# Antibody Fv variants against GTNG_0390

The target was GTNG_0390, a small UPF0435 protein from Geobacillus thermodenitrificans. The site was mostly helical, with a hydrophobic patch bordered by many acidic side chains and a few basic ones.

Target sequence: MDLSKRSAENVEYMIEQLKQKLKVMNFDALKPSHFSEEWYDELKDIYEMVMKRETFSPSEMQAIVEELGNLRKK

Starting Fv: VH: EVQLVQSGAEVKKPGSSVKVSCKASGYTFYGHGISWVRQAPGQGLEWMGEIAIRNGKTYYAQKFQGRVTITADESTSTAYMELSSLRSEDTAVYYCARTPKTRFLGIDYWGQGTLVTVSS VL: NFMLTQPHSVSESPGKTVTISCTRSSGSIGDFLVQWYQQRPGSAPTTVIYRDSERMSGVPDRFSGSIDSSSNSASLTISGLKTEDEADYYCQSFDLSVRTPVFGGGTKLTVL

This is the structural model for those sequences.
């Protein structure tokens, strides 16, 4: 997947991969339709940082989900 | 062009409070956060806290928890930092600074700084 | 919680190259993006590098940032040193567990 290219497909891909990696039980919190390309670079930064690590503490997971929430459509 | 313009220097007595303003221009204030960083004479940069403008959520360094309050007024594109129970070691230059939409990316633009002197 | 350690000072002659290190005490330097700030004497800081290696607009290409996993450090490299580069330089990363940015102690660069 070439994430250097801004696209709706890449937004959906990154959100789905983040859901799997973070083991988020509430799918409504991370729906691709809640995200646009407006903050693509910020989303990609979060995606890459999360994918580099194997595990997260509960407080770390909360921080990541909160920052993703800041990138949702208003 | 992005600008952050801070209020002027202040001289305070121990035990009092100071409130520093930071007026933002040149960008959509709502889309970014404002961080506050201080620097004591001859010392390094010390992060105090920040506010995410979009949702009003604040984050504070543990050292300042209970003494610092960060607020913002979207209608005037202005952030504020209030530090209470001032001591002489609070003498420093206080900077406001813009953060990207996510806090993970640090600071992209800095205000000019506000000298706060605490002396008896 | 982790610390970022920088040398207290470095110096080098005009036209030469200097590298300022920023070593993370625990966890991986690669866990979060690193920024670099320049503070000239008497002035506010400015951001010169963000996202490990991206230059801010207007920053000369002789400034570069890099990450070295083997030494668990970030580096700011300034080539073709000019007297105007004389400043304090700070690295900064993020501690996700306490949701707090972490600043290095700063490095004074002298251009002799």
């Amino acid at each position: 997947m070439d994430l250097s290219k801004r696209s709706a497909e890449n937004v959906e891909y990154m959100i789905e991969q983040l859901k799997q990696k973070l083991k988020v039980m509430n799918f409504d919190a991370l729906k691709p339709s809640h995200f646009s390309e407006e903050w693509y670079d910020e989303l990609k930064d979060i995606y890459e940082m999360v994918m580099k690590r194997e595990t997260f503490s509960p407080s770390e997971m909360q921080a990541i989900v909160e920052e993703l929430g800041n990138l949702r459509k208003k | 062009e992005v600008q952050l313009v801070q209020s002027g220097a202040e001289v305070k007595k121990p035990g009092s409070s100071v409130k520093v303003s930071c007026k933002a221009s040149g960008y959509t204030f709502y889309g970014h956060g404002i961080s506050w960083v201080r620097q004591a004479p001859g010392q390094g940069l010390e992060w105090m806290g920040e506010i995410a403008i979009r949702n009003g959520k604040t984050y504070y360094a543990q050292k300042f928890q209970g003494r610092v309050t960060i607020t913002a007024d979207e209608s005037t594109s202005t952030a504020y930092m209030e530090l209470s129970s001032l001591r002489s070691e609070d003498t420093a230059v206080y900077y406001c600074a813009r953060t990207p939409k996510t806090r993970f990316l640090g600071i992209d633009y800095w205000g000019q700084g506000t000298l706060v002197t605490v002396s008896s | 919680n982790f610390m970022l350690t920088q040398p207290h000072s470095v110096s080098e002659s005009p036209g030469k190259t200097v590298t300022i290190s920023c070593t993370r005490s625990s966890g991986s330097i690669g866990d979060f993006l690193v920024q670099w700030y320049q503070q000239r004497p008497g002035s506010a800081p400015t951001t010169v590098i963000y996202r490990d290696s991206e230059r801010m607009s207007g920053v000369p290409d002789r400034f570069s940032g890099s990450i070295d996993s083997s030494s668990n450090s970030a580096s700011l490299t300034i080539s073709g040193l000019k007297t105007e580069d004389e400043a304090d330089y700070y690295c900064q990363s993020f501690d996700l567990s306490v949701r707090t940015p972490v600043f290095g102690g700063g490095t004074k660069l002298t251009v002799l």

HC and LC mark the binder's heavy and light chains, and residues without either label belong to the target. Numbering is sequential along each chain and follows no antibody scheme. All structures and changes in binding were computed, and none was measured.

1. HC Gly31Arg left predicted affinity about the same. Where glycine had only grazed Trp39, the arginine lay against Glu38 and Trp39 and formed a salt bridge to Glu38. Hydrogen bonds from HC Arg54 and HC Asn55 to Asn70 disappeared, perhaps offsetting this. The starting design remained the parent, the best design so far and the basis for the next variant.

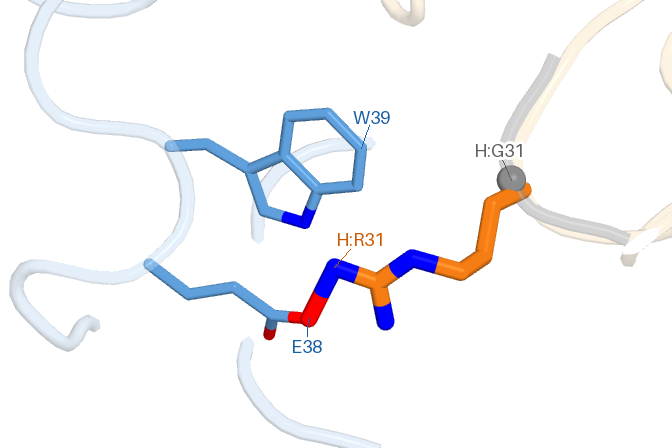
HC Gly31Arg near Glu38 and Trp39, with the old residue in gray, the new side chain in orange and target residues in blue. The close-ups each come from a single predicted structure, whose polar contacts are dashed; a bond that most other predictions lack is treated as absent in the text.

2. HC Phe104Leu + LC Leu33Met had a neutral predicted effect and was not kept. HC Leu104 retained the ring's contacts with Met49 and Glu67 but not Ile46, while LC Met33 rested on Asp45 as leucine had. Both edits preserved hydrophobic character, which may be why the pair was tolerated.

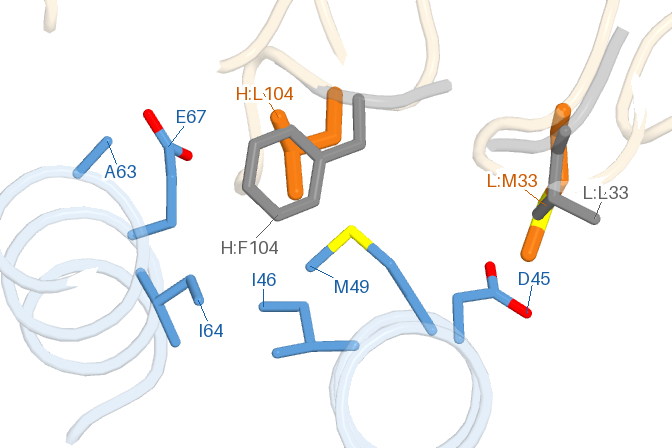
HC Phe104Leu + LC Leu33Met, shown with Asp45, Ile46, Met49 and Glu67.

3. HC Arg54His + HC Arg103Lys gave a slight predicted loss, so the parent stayed. HC Arg54 had hydrogen-bonded to the backbone of Asn70, Arg72 and Lys73, whereas the shorter histidine simply leaned on Asn70. HC Lys103 lost the packing and backbone hydrogen bond to Glu67. The binder also shifted on the target, and neither edit could be blamed alone.

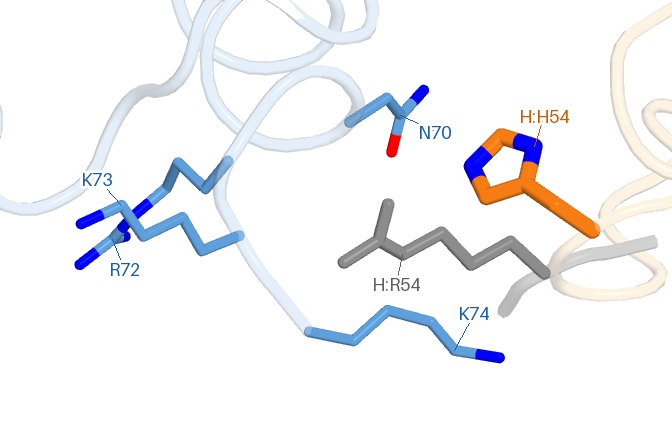
HC Arg54His with Asn70, Arg72, Lys73 and Lys74.

4. HC Lys101Leu made little difference to the modelled interaction and was set aside. Leucine covered Trp39 and Leu71 as lysine had, but could not donate the hydrogen bond to the Asn70 backbone. The lysine's charged tip therefore appeared dispensable.

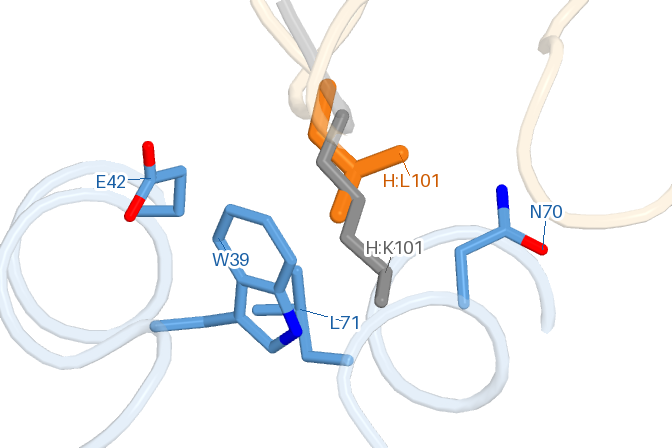
HC Lys101Leu among Trp39, Glu42, Asn70 and Leu71.

5. With HC Lys101Gly, predicted affinity fell slightly, and the edit was dropped. Glycine gave up both the hydrogen bond and the packing, only brushing Glu42 and Leu71. Set beside the leucine result, this suggested that some aliphatic bulk against Trp39 and Leu71 was useful in this parent.

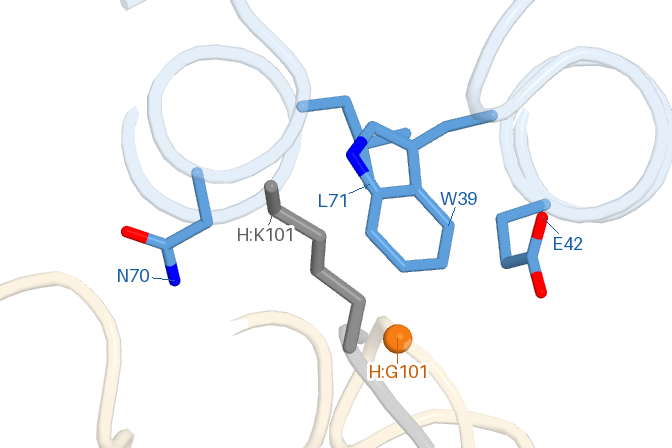
HC Lys101Gly among Trp39, Glu42, Asn70 and Leu71.

6. LC Phe32Gln produced a predicted gain and became the new parent. The phenylalanine in CDR-L1 had rested on Met49, while glutamine made only glancing contact with Met49, Lys52 and Arg53. LC Leu96 now reached Met49. A polar amide may suit this charged edge better than a ring, though the contacts offered no clear explanation.

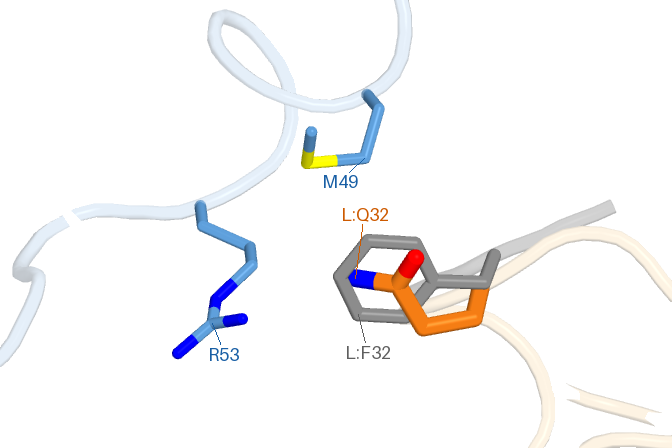
LC Phe32Gln beside Met49 and Arg53.

7. HC Thr102Ala left the modelled interaction about as strong as before and was not adopted. Alanine sat against Glu42 and Ile46 just as threonine had, implying that this CDR-H3 position did not need the hydroxyl.

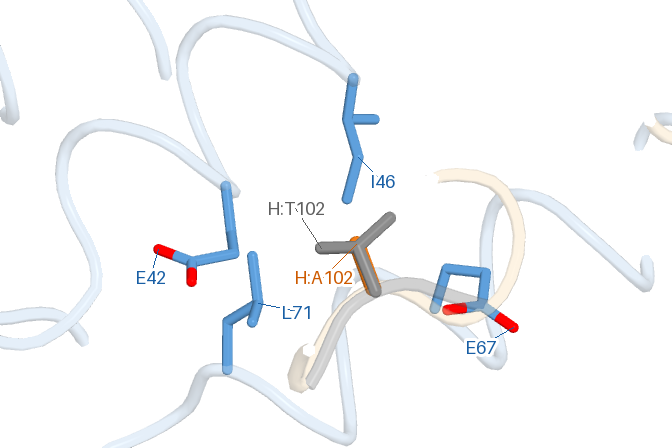
HC Thr102Ala with Glu42, Ile46, Glu67 and Leu71.

8. For HC Tyr30Gln + HC Gly31Tyr, the predicted effect was negligible, and the parent stood. HC Gln30 lost the tyrosine's contact with Lys74, while the new ring at HC position 31 settled on Trp39. These CDR-H1 changes may have cancelled, or each may have mattered little.

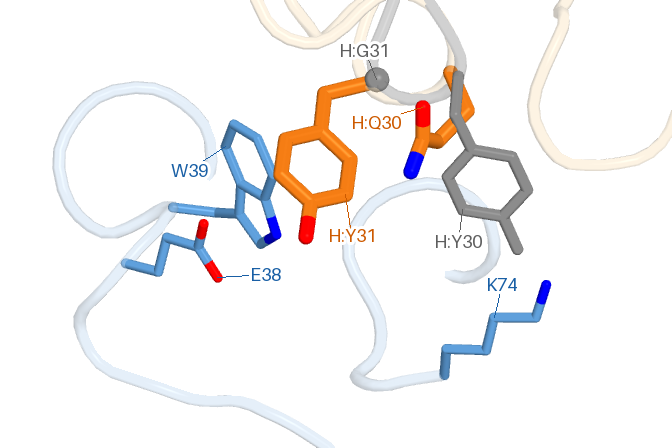
HC Tyr30Gln + HC Gly31Tyr near Glu38, Trp39 and Lys74.

9. HC Ala52Leu + LC Leu33Tyr raised predicted affinity slightly, and both edits were carried forward. Neither position had held a steady target contact in the parent. Now HC Leu52 reached Asn70 and LC Tyr33 lay against Lys52, while HC Tyr59 gained a hydrogen bond to Asn70. The larger side chains plausibly filled gaps at the rim, but their contributions could not be separated.

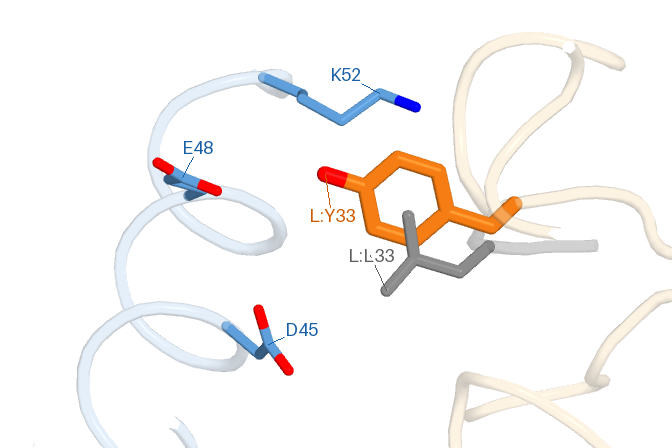
LC Leu33Tyr with Asp45, Glu48 and Lys52.

10. HC Tyr30Leu + HC Tyr59Arg + LC Arg99Gln brought no appreciable predicted change and went no further. HC Leu30 lost the hydrogen bond to Lys74 and most contact with Trp39, and HC Arg59 lost the hydrogen bonds to Glu66 and Asn70. LC Gln99 replaced a salt bridge to Glu66 with a hydrogen bond. The contacts did not explain why this cost so little.

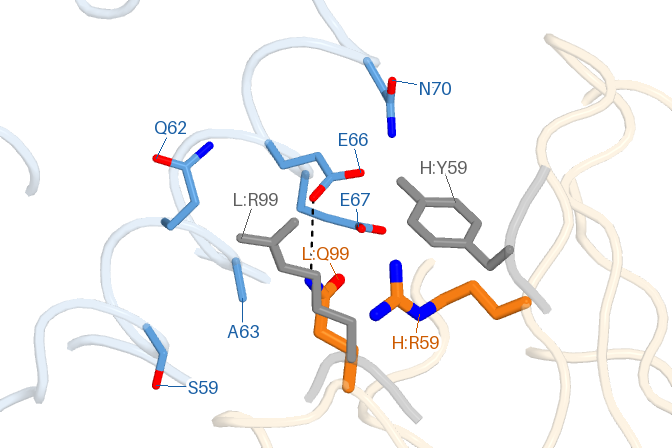
HC Tyr59Arg + LC Arg99Gln with Gln62, Ala63, Glu66 and Asn70.

11. HC Gly31Arg + HC Pro100Ile + HC Leu105Ser gave a large predicted gain, and this variant took over as parent. HC Arg31 packed against Trp39, which glycine had scarcely reached, hydrogen-bonded to the Glu38 backbone and formed a salt bridge with Glu42. HC Ser105 turned a marginal contact with Asp45 into a hydrogen bond. HC position 100 had no steady target contact before or after, though removing proline may have let CDR-H3 settle differently. The arginine alone had been neutral in variant 1, so the gain could be assigned only to the combination in this parent.

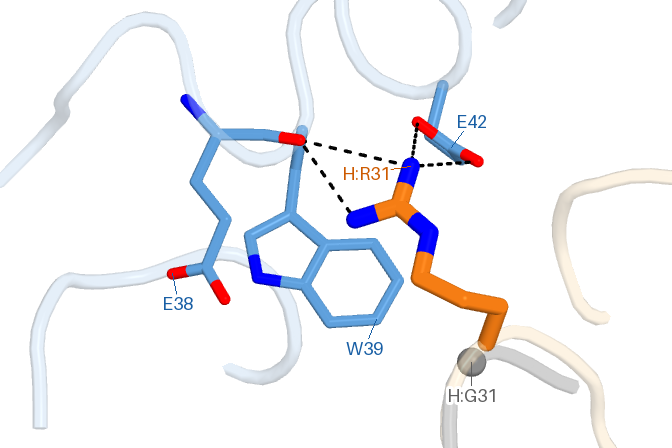
HC Gly31Arg with Glu38, Trp39 and Glu42.

12. After LC Arg99Gln, predicted affinity held level, and the arginine was retained. Glutamine still touched Ala63 but lost Gln62 and the salt bridge to Glu66. As in variant 10, that CDR-L3 ion pair seemed to add little.

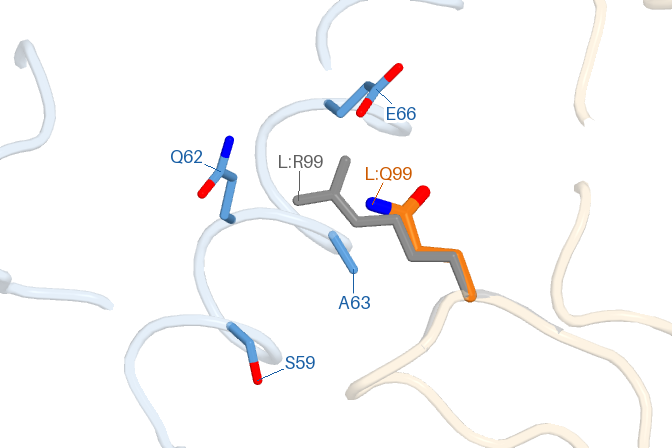
LC Arg99Gln near Ser59, Gln62, Ala63 and Glu66.

13. LC Gly30Asp was neutral in its predicted effect and was not taken forward. The hydrogen bond to Lys52 came from the binder's backbone and survived the edit, while the added carboxylate found no steady partner.

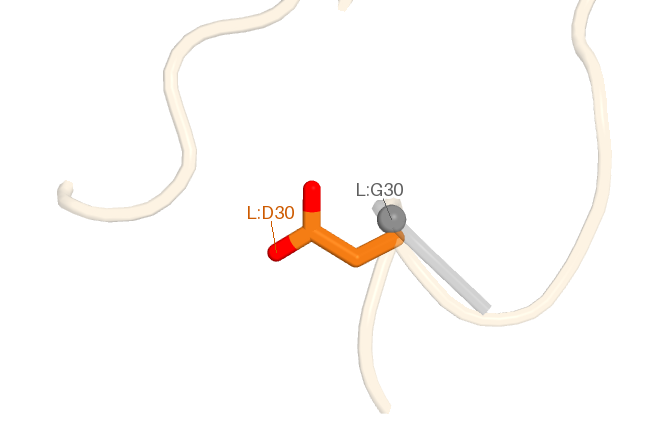
LC Gly30Asp, with no target residue close enough to be drawn.

14. The modelled interaction hardly changed with LC Arg51Lys, leaving the parent in place. Lysine kept the salt bridges to Asp45 and Glu48, so either cation appeared to serve. The hydrogen bond from HC Ser105 to Asp45 was lost without evident cost.

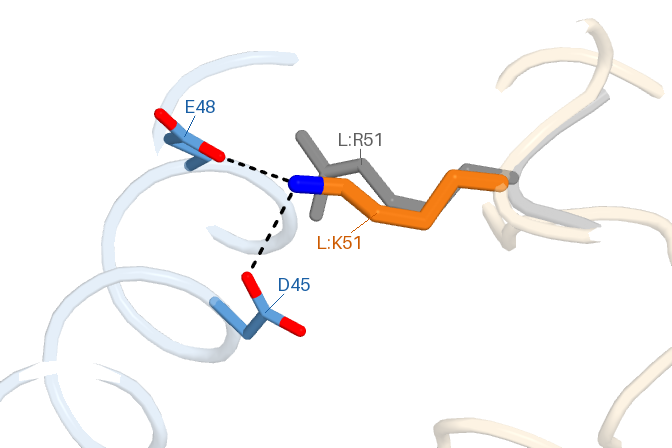
LC Arg51Lys beside Asp45 and Glu48.

15. HC Thr99Leu had a slightly positive predicted effect and joined the parent. Neither residue made steady contact with the target, and no contacts changed elsewhere. Better packing at the base of CDR-H3 was a possible but unverified cause.

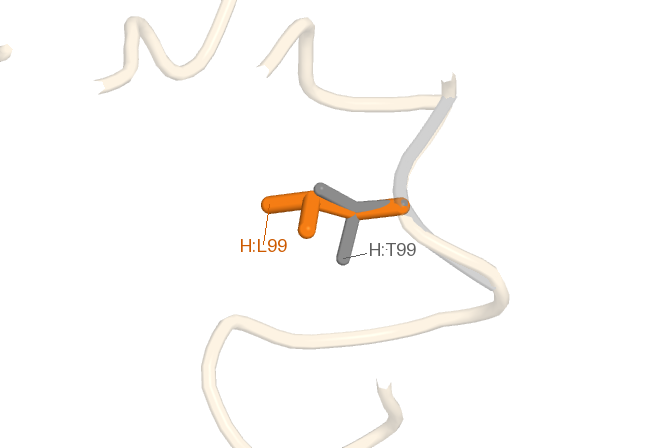
HC Thr99Leu, with no target residue near enough to show.

16. With HC Ser105His, the modelled interaction got weaker, and serine stayed. Histidine pressed against Asp45 instead of hydrogen-bonding to it. HC Phe104 also lost Ile46, HC Lys57 its salt bridge to Glu66, and LC Gly30 its hydrogen bond to Lys52. Since variant 14 had tolerated losing the serine's hydrogen bond, the ring's bulk seemed the likelier cause.

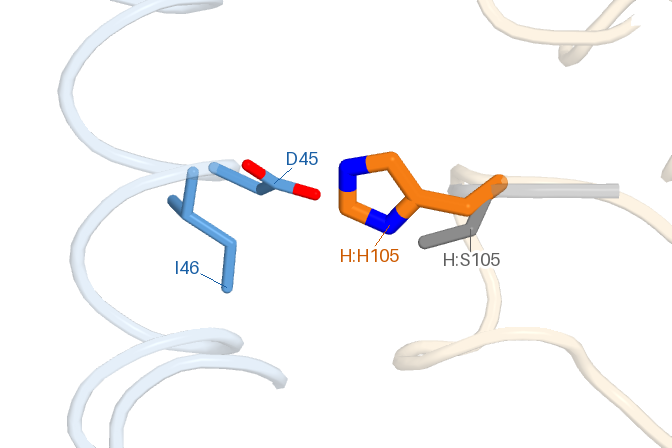
HC Ser105His next to Asp45 and Ile46.

17. HC Lys101Gly, made in the current parent, left predicted affinity essentially unchanged and was not kept. The lysine now lay along Asp41, Glu42 and Asp45, and glycine merely skimmed Glu42. Unlike in variant 5, there was no packing against Trp39 and Leu71 to lose, which may explain the difference.

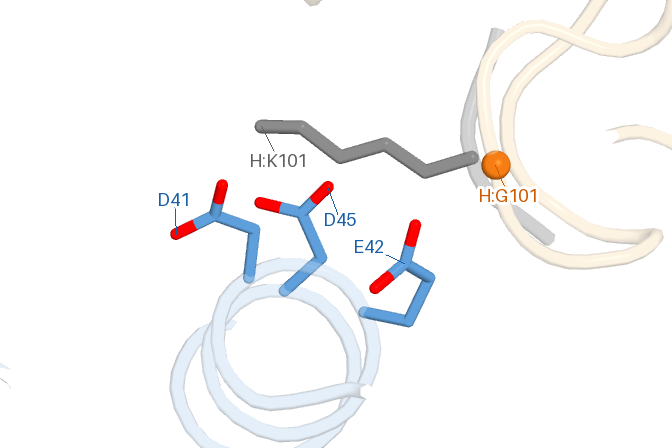
HC Lys101Gly with Asp41, Glu42 and Asp45.

The best design overall was variant 15, a large predicted gain over the start with a confidently modelled interface. It carried HC Gly31Arg + Ala52Leu + Thr99Leu + Pro100Ile + Leu105Ser and LC Phe32Gln + Leu33Tyr.

Final Fv: VH: EVQLVQSGAEVKKPGSSVKVSCKASGYTFYRHGISWVRQAPGQGLEWMGEILIRNGKTYYAQKFQGRVTITADESTSTAYMELSSLRSEDTAVYYCARLIKTRFSGIDYWGQGTLVTVSS VL: NFMLTQPHSVSESPGKTVTISCTRSSGSIGDQYVQWYQQRPGSAPTTVIYRDSERMSGVPDRFSGSIDSSSNSASLTISGLKTEDEADYYCQSFDLSVRTPVFGGGTKLTVL

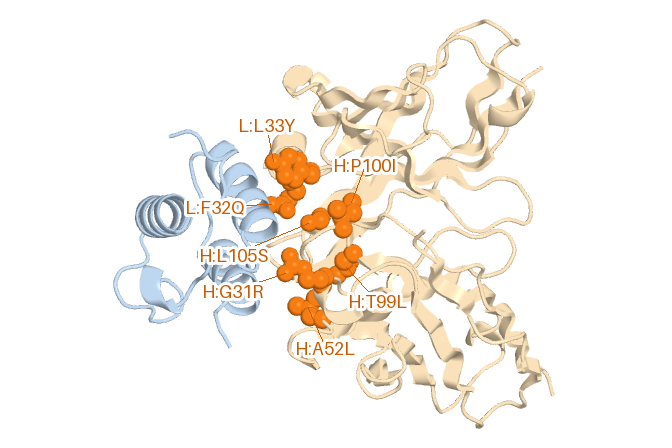
The final complex, with the target in pale blue, the binder in pale orange and side chains that differ from the start as orange spheres.

Against this target, the predictions favored a hydrophobic centre ringed by hydrogen-bond donors and cations. HC Thr102, HC Phe104 and LC Leu96 covered the patch formed by Ile46, Met49, Ala63 and Ile64. Around it, HC Arg31 met Trp39 and Glu42, a cation at LC position 51 paired with Asp45 and Glu48, HC Arg103 held Glu67, and CDR-H2 surrounded Asn70.

The largest predicted gain came with arginine at HC 31, isoleucine in place of proline at HC 100 and a small polar residue at HC 105, taken together. The predictions also preferred glutamine to phenylalanine at LC 32 and, more modestly, favored leucine at HC 99 and the pairing of HC Leu52 with LC Tyr33. Charge at HC 101 and LC 99 appeared optional. They argued against a bulky histidine at HC 105, the combined HC Arg54His + HC Arg103Lys edits, and glycine at HC 101 when that position packed against Trp39 and Leu71.